The starting design is a helical minibinder of 87 residues, modelled against a PRC-barrel domain-containing protein from Bacillaceae.

Target sequence: MRTFTELRGLPVVDLEDGYIAGYVCDACLDKNGRFTGLLLHEKGFFKKGRIVPSESICTIGKDGIMMKGRSTLKSLSEFREAYFLTSRRRIQYKEVFSAEGEKLGLLADVYFSEHLGTIVAYELTDGFFADMMEGKKKLDPPGTLTISKDAIVMDFIH

Starting design: LEEELEKVRRMLEDLYREVDKVEDEELEEEYIILYNTYTYVVYTPFTDEEKKQFIKEFKENFEKTLKKLLEKSGGSEEVKKLFDYLN

Modelled complex:
């Protein structure tokens, strides 16, 4: 189980020929908090970047992420509706509420399964600088999760 | 050099706040290009000369994005303050 922070900067390698397609920059989630892809930085400065769809990820390894062939890469425009953990339409540090109206904290990070490439837990914090503060907690995936511009709602009933 | 990279990080955070308010697709794409490149520089063992080149090009691209943001924000005073980074 790896956090996105641990994955950031890792090379993404095309299994067909060993070519490095890019480096992990950000994670994309849908409005239900499901992992949909990784934003890559390509070699060179000021590139638009491309997205590895989640279904194209073969392995999340210790030192790299293995993908199907580069023909599966998508453009940023194909992910216009996605939320991003750290860059645009940012969900990091969004307020998280339970379906009962309790503030659970701020979203800090997500945990990935190395075998399935899926989100298996959420890390919450009490404050923006809470990497050194009490109040960090790890939540299992809720029954439903909804992301909006203003907040995240987690419903643990199911 | 590390101080200049930290300044770039601050420039990106301030830019994000203003771009997010406008909700413009073109500005969001430009922001992510800047953000993505900064992340690449942070996580790649570039030489000091390569980092200096990045910082120069970053400032040029940041200014271009700021000009579009100023126009699309209707002359926002908060956006005008971001031009101070270019002095």
């Amino acid at each position: 189980m790896r956090t996105f922070t641990e994955l950031r900067g890792l090379p993404v390698v095309d299994l067909e020929d060993g070519y490095i397609a890019g480096y992990v920059c950000d994670a994309c989630l849908d409005k239900n908090g499901r992992f949909t892809g990784l934003l890559l930085h390509e070699k060179g400065f000021f590139k638009k970047g491309r997205i590895v769809p989640s279904e194209s990820i073969c392995t999340i390894g210790k030192d790299g992420i293995m993908m199907k062939g580069r023909s599966t890469l998508k453009s940023l425009s194909e992910f216009r509706e996605a939320y991003f953990l750290t860059s645009r339409r940012r969900i990091q540090y969004k307020e998280v509420f339970s379906a009962e109206g309790e503030k659970l904290g701020l979203l800090a990070d997500v945990y990935f399964s190395e075998h399935l490439g899926t989100i298996v837990a959420y890390e919450l914090t009490d404050g923006f600088f809470a990497d050194m503060m009490e109040g960090k907690k790890k939540l299992d995936p809720p029954g439903t999760l909804t992301i909006s511009k203003d907040a995240i709602v987690m419903d643990f009933i199911h | 050099l590390e101080e200049e990279l930290e300044k770039v990080r601050r420039m990106l955070e301030d830019l994000y706040r203003e771009v997010d308010k406008v909700e413009d697709e073109e500005l969001e794409e430009e922001y992510i290009i800047l953000y993505n490149t900064y992340t690449y520089v942070v996580y790649t063992p570039f030489t000091d000369e390569e980092k200096k080149q990045f910082i120069k090009e970053f400032k040029e691209n940041f200014e271009k994005t700021l000009k579009k943001l100023l126009e699309k924000s209707g002359g926002s005073e908060e956006v005008k303050k971001l031009f101070d980074y270019l002095n």

The binder's second helix lies across the target's strands at Cys25 and His41. Together with the third helix, it surrounds a target loop carrying Phe45 and Phe46, while the first helix reaches the target's Arg88, Arg90 and Lys149. All structures and binding effects here are computed, and none are measured. Each step is compared with the parent sequence, the best design up to that point.

## Step 1: F46Q

The binder's own Phe46, in the loop after the second helix, rests against target Phe45. Is the F46Q variant predicted to be the better binder?

Result: Yes, predicted better, and it becomes the parent sequence. Gln46 only grazes Phe45. Elsewhere, binder Thr37 gains a hydrogen bond to target His41 and Thr44 meets target Tyr23, while Ile32 and Tyr35 lose some contacts. Removing the ring may let the helix settle differently.

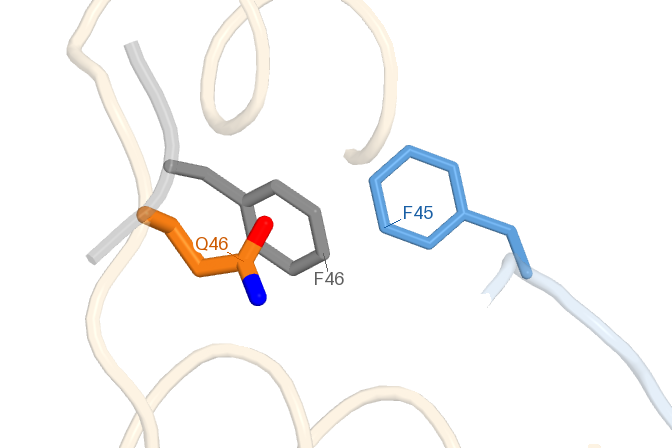
F46Q beside target Phe45, with the old side chain gray, the new one orange and target residues blue. Dashes in these pictures mark polar contacts in a single prediction; the text goes by what most predictions agree on, which may be fewer bonds.

## Step 2: F58I

Binder Phe58, in the third helix, touches target Phe46. Does F58I leave predicted binding increased, decreased or unchanged?

Result: Unchanged, so Phe58 stays. Isoleucine reaches the same target ring, suggesting that a nonpolar side chain serves here without being aromatic.

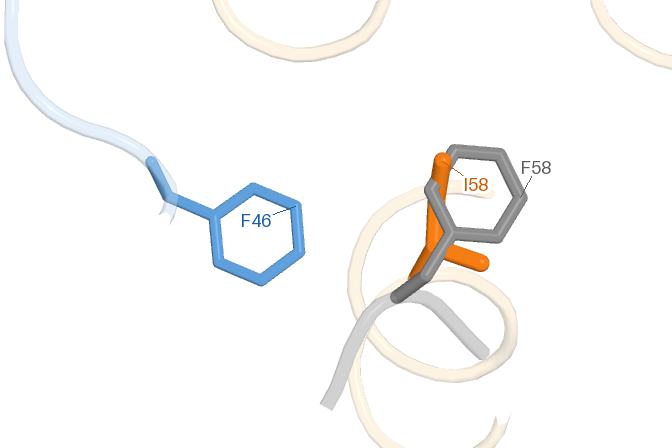
F58I beside target Phe46.

## Step 3: Y43F

Binder Tyr43, at the end of the second helix, leans on target Arg8 and hydrogen-bonds to it. Can you say whether Y43F raises predicted binding?

Result: It doesn't; binding is flat, and Tyr43 stays. Phenylalanine keeps the ring contact but lacks the hydroxyl, so that hydrogen bond appears dispensable.

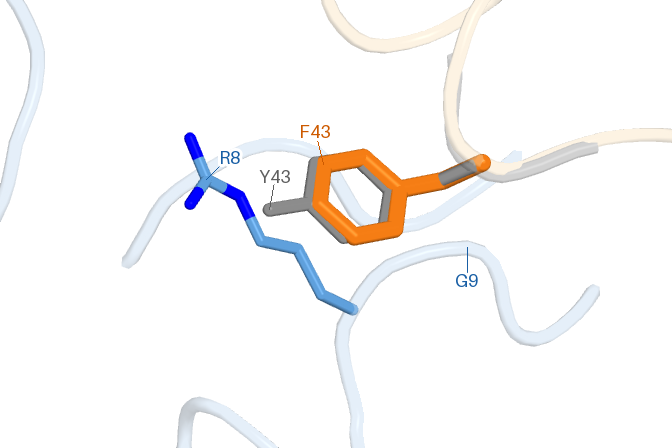
Y43F with target Arg8 and Gly9.

## Step 4: L34S

Binder Leu34, in the second helix, lies against target Phe46. Is the L34S variant predicted to bind better?

Result: No, predicted comparable, and Leu34 stays. The small, polar serine hardly reaches Phe46, and binder Phe58 loses touch with it too. New contacts from binder Ile32 to target Leu39, Phe84 and Ser87 may compensate.

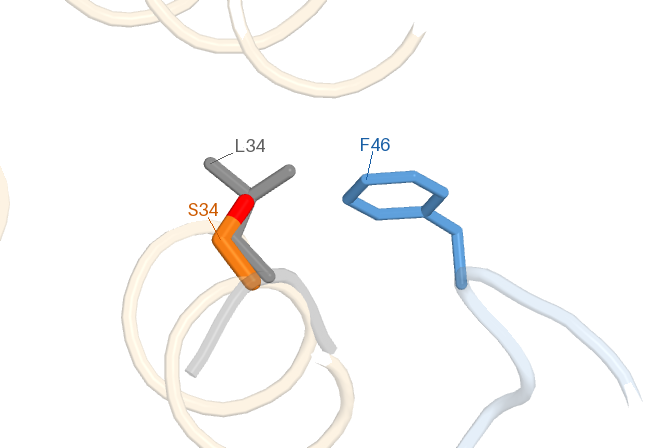
L34S beside target Phe46.

## Step 5: L34F and Q46K

Binder Leu34 contacts target Phe46, and binder Gln46 skims target Phe45. How would you classify the predicted effect of L34F with Q46K?

Result: Decreased, and neither is kept. Phe34 still meets target Phe46, while Lys46 makes no lasting contact. The larger ring might crowd its neighbors, or the lysine might be unwelcome near a lysine-rich target loop, but the pair cannot be separated.

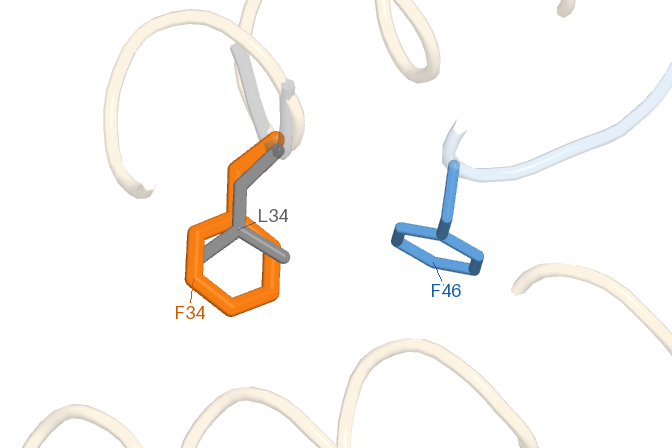
L34F beside target Phe46.

## Step 6: Y40E

Binder Tyr40, in the second helix, nestles among target Tyr23, His41, Lys43 and Phe45. Does Y40E raise predicted binding?

Result: It doesn't; it lowers it, so Tyr40 stays. Glu40 touches His41 and hydrogen-bonds to the backbone of target Gly44, but gives up the ring's other partners. Binder Asn36 and Thr37 also lose hydrogen bonds to target Leu40 and His41. A carboxylate probably cannot replace the broad surface of a ring here.

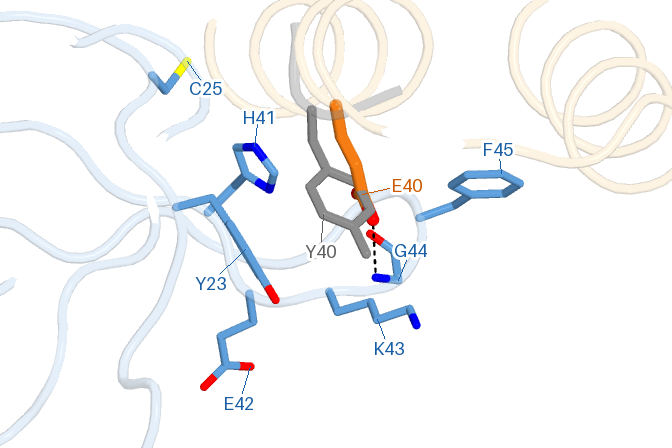
Y40E among target residues including Tyr23, His41, Lys43, Gly44 and Phe45.

## Step 7: E50D

Binder Glu50, in the third helix, just brushes target Phe45. Is E50D predicted to give the better binder?

Result: No, predicted comparable, and Glu50 stays. Aspartate keeps the charge and the same marginal contact, so shortening the side chain probably matters little.

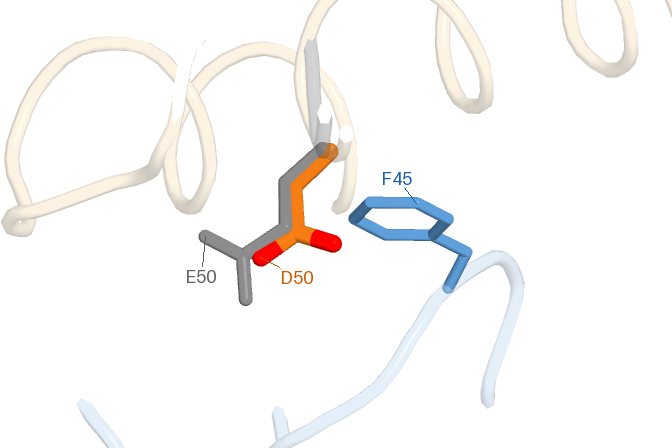
E50D near target Phe45.

## Step 8: F54L and E57Q

In the binder's third helix, Phe54 spans target Phe45 and Phe46, and Glu57 lies against Phe46. With F54L and E57Q together, is predicted binding increased, decreased or unchanged?

Result: Decreased by a large margin, and both are discarded. Gln57 still touches target Phe46, but Leu54 reaches only Phe45. Binder Leu34 also loses Phe46, and Thr37 its hydrogen bond to target His41. The grip on the aromatic loop may loosen, though the lost charge at position 57 could also matter.

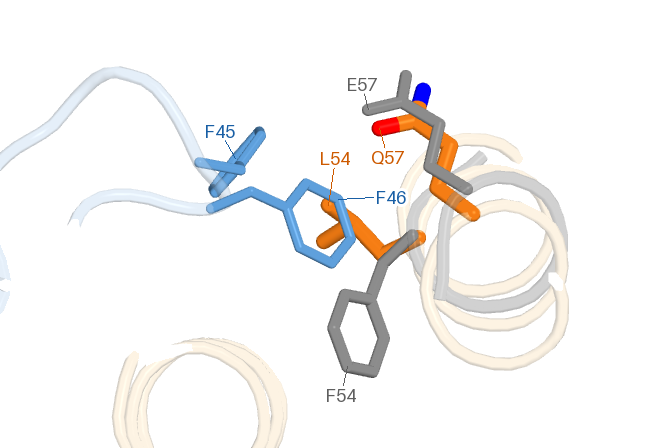
F54L and E57Q with target Phe45 and Phe46.

## Step 9: Y31T

Binder Tyr31, in the second helix, makes only glancing contact with target Ser87 and Arg90 in the parent sequence. Would you expect Y31T to raise binding?

Result: It doesn't; predicted binding is flat, and Tyr31 stays. Thr31 has no persistent partner, and binder Tyr16 shifts from target Arg90 to Arg88. This edge of the interface seems able to rearrange at little cost.

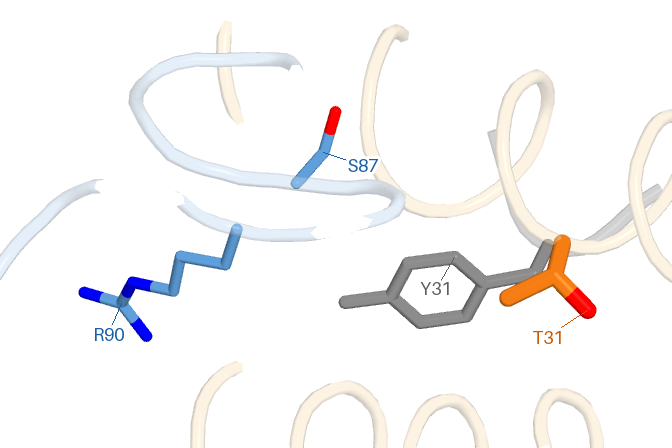
Y31T near target Ser87 and Arg90.

## Step 10: E4Q

Binder Glu4, early in the first helix, has no regular contact with the target. Is the E4Q variant predicted to bind better?

Result: No, predicted comparable, and it is not adopted here. Gln4 also stays clear of the target, which likely explains the indifference to charge, although binder Thr44 newly touches target Gly9.

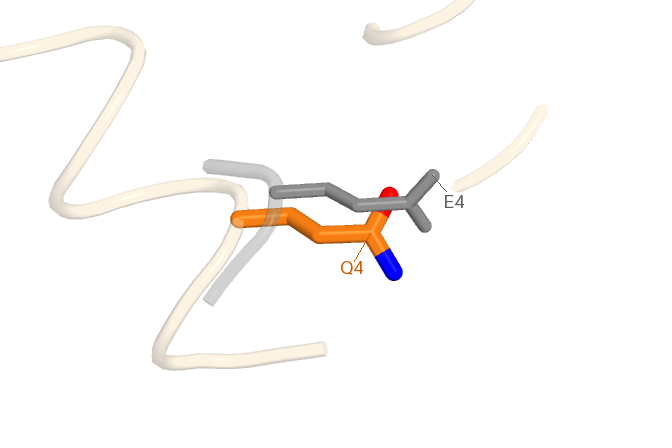
E4Q, with no target residue near enough to be drawn.

## Step 11: I32V

Binder Ile32, in the second helix, sits against target Leu76 and Arg88. How would you classify the predicted effect of I32V?

Result: Increased, and Val32 joins Gln46 in the parent sequence. Valine keeps the same partners, so the contacts do not explain the gain. A branched, nonpolar side chain that is one carbon smaller may simply fit more easily.

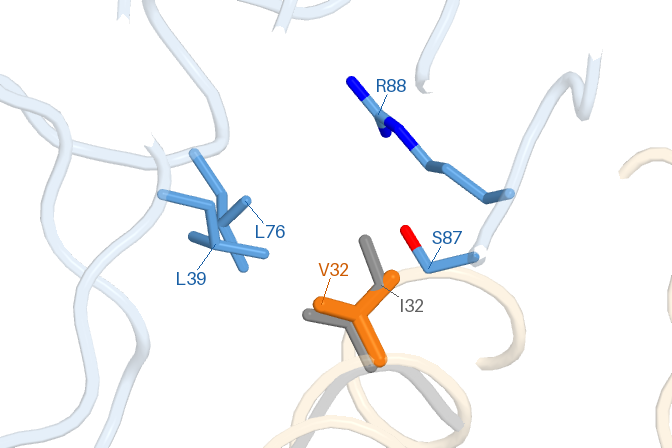
I32V with target Leu39, Leu76, Ser87 and Arg88.

## Step 12: E78K

Binder Glu78, in the fourth helix, lies away from the interface. Does E78K raise predicted binding?

Result: It doesn't; binding is flat, and Glu78 stays. Lys78 finds no partner either, so the reversed charge is probably too distant to matter.

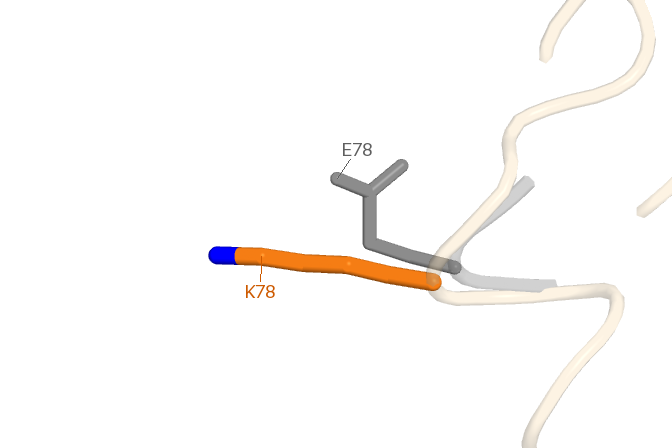
E78K, with no target residue close enough to be shown.

## Step 13: Y35G and E50N

Binder Tyr35, in the second helix, touches target Thr86 and Ser87 and hydrogen-bonds to Arg8 and Thr86, while binder Glu50 grazes target Phe45. Is the variant with Y35G and E50N predicted to be the better binder?

Result: No, predicted comparable, and neither is kept. Gly35 loses those contacts, Asn50 still grazes Phe45, and binder Tyr40 picks up target Gly44. Tyr35 seems less important than its contacts suggest, unless the other replacement offsets its loss.

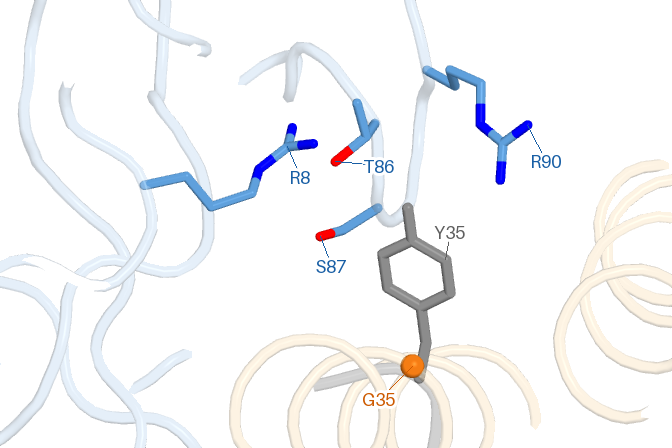
Y35G with target Arg8, Thr86, Ser87 and Arg90.

## Step 14: Y16W and Y31R

Binder Tyr16, in the first helix, rests on target Arg90 and hydrogen-bonds to its backbone. Binder Tyr31 now hydrogen-bonds to Arg90 too. Do Y16W and Y31R leave predicted binding increased, decreased or unchanged?

Result: Decreased, and sharply, so both are discarded. The variant cannot be placed reliably on the target, leaving its contacts unknown. Arg31 could be repelled by the target's Arg88, Arg89 and Arg90, or Trp16 could be too bulky; neither is tested alone.

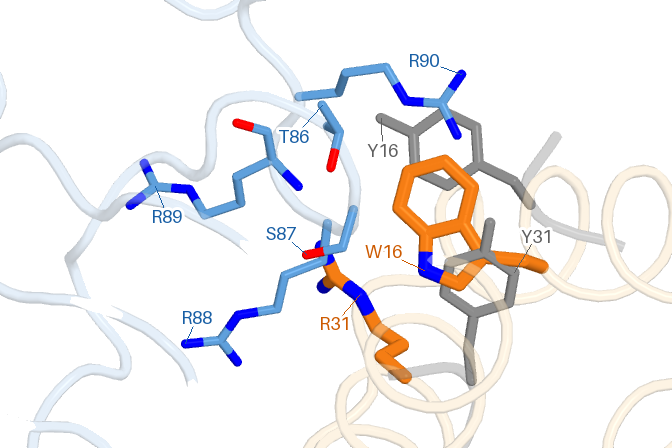
Y16W and Y31R, laid onto the earlier design's pose, with target Thr86 through Arg90.

## Step 15: E4Q and N36S

Binder Glu4 is away from the target. Binder Asn36, midway along the second helix, touches target Cys25, Leu39 and His41 and hydrogen-bonds to the backbone of Leu40. Can you say whether E4Q with N36S raises predicted binding?

Result: It does, and both are kept. Gln4 remains out of contact. Ser36 touches Cys25 and hydrogen-bonds to His41, while binder Thr37 loses its bond to that histidine. Binder Tyr35 gains target Cys25, and Tyr40 gains Gly44. Since E4Q alone changes little in an earlier parent sequence, a better fit of the smaller serine is a plausible cause, but N36S is never tested alone.

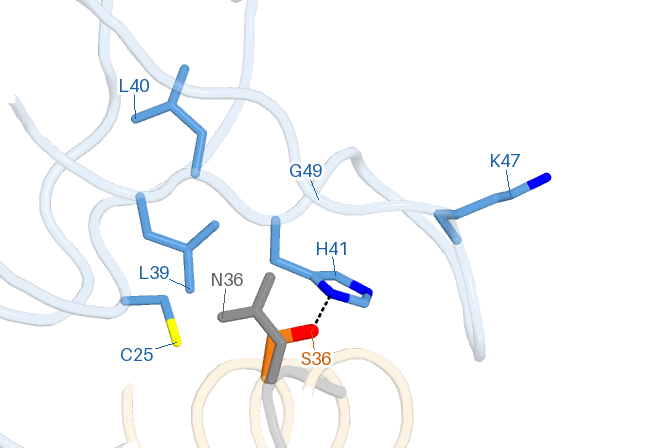
N36S with target residues including Cys25, Leu39, Leu40 and His41.

## What the predictions favor

The best design overall carries E4Q, I32V, N36S and F46Q. It is predicted to bind far better than the starting design, with a confidently modelled interface.

Final design: LEEQLEKVRRMLEDLYREVDKVEDEELEEEYVILYSTYTYVVYTPQTDEEKKQFIKEFKENFEKTLKKLLEKSGGSEEVKKLFDYLN

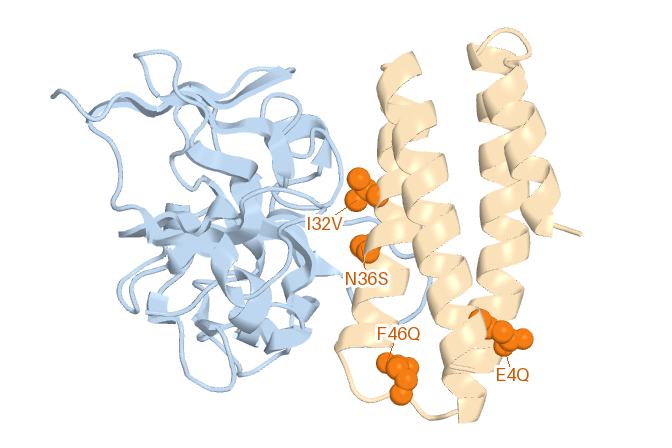
The whole final complex, with the target pale blue, the binder pale orange and the side chains that differ from the start as orange spheres.

The predictions favor compact side chains where the second helix meets the target: nonpolar valine at binder position 32, against Leu39, Leu76 and Arg88, and probably a small hydrogen-bonding serine at 36, beside Cys25 and His41. Position 40 does better with tyrosine than with an acid, and loop position 46 with glutamine than with phenylalanine.

The target's Phe45 and Phe46 appear to want nonpolar cover, with binder Phe54 spanning both, Glu57 alongside, and either phenylalanine or isoleucine at 58. Near the target's arginine-rich loop, the predictions support keeping Tyr16 and a neutral residue at 31. Binder positions 4, 50 and 78, and the hydroxyl of Tyr43, seem to matter little.

The replacements to avoid, on these predictions, are Y40E, the pair L34F and Q46K, and above all the pairs F54L with E57Q and Y16W with Y31R.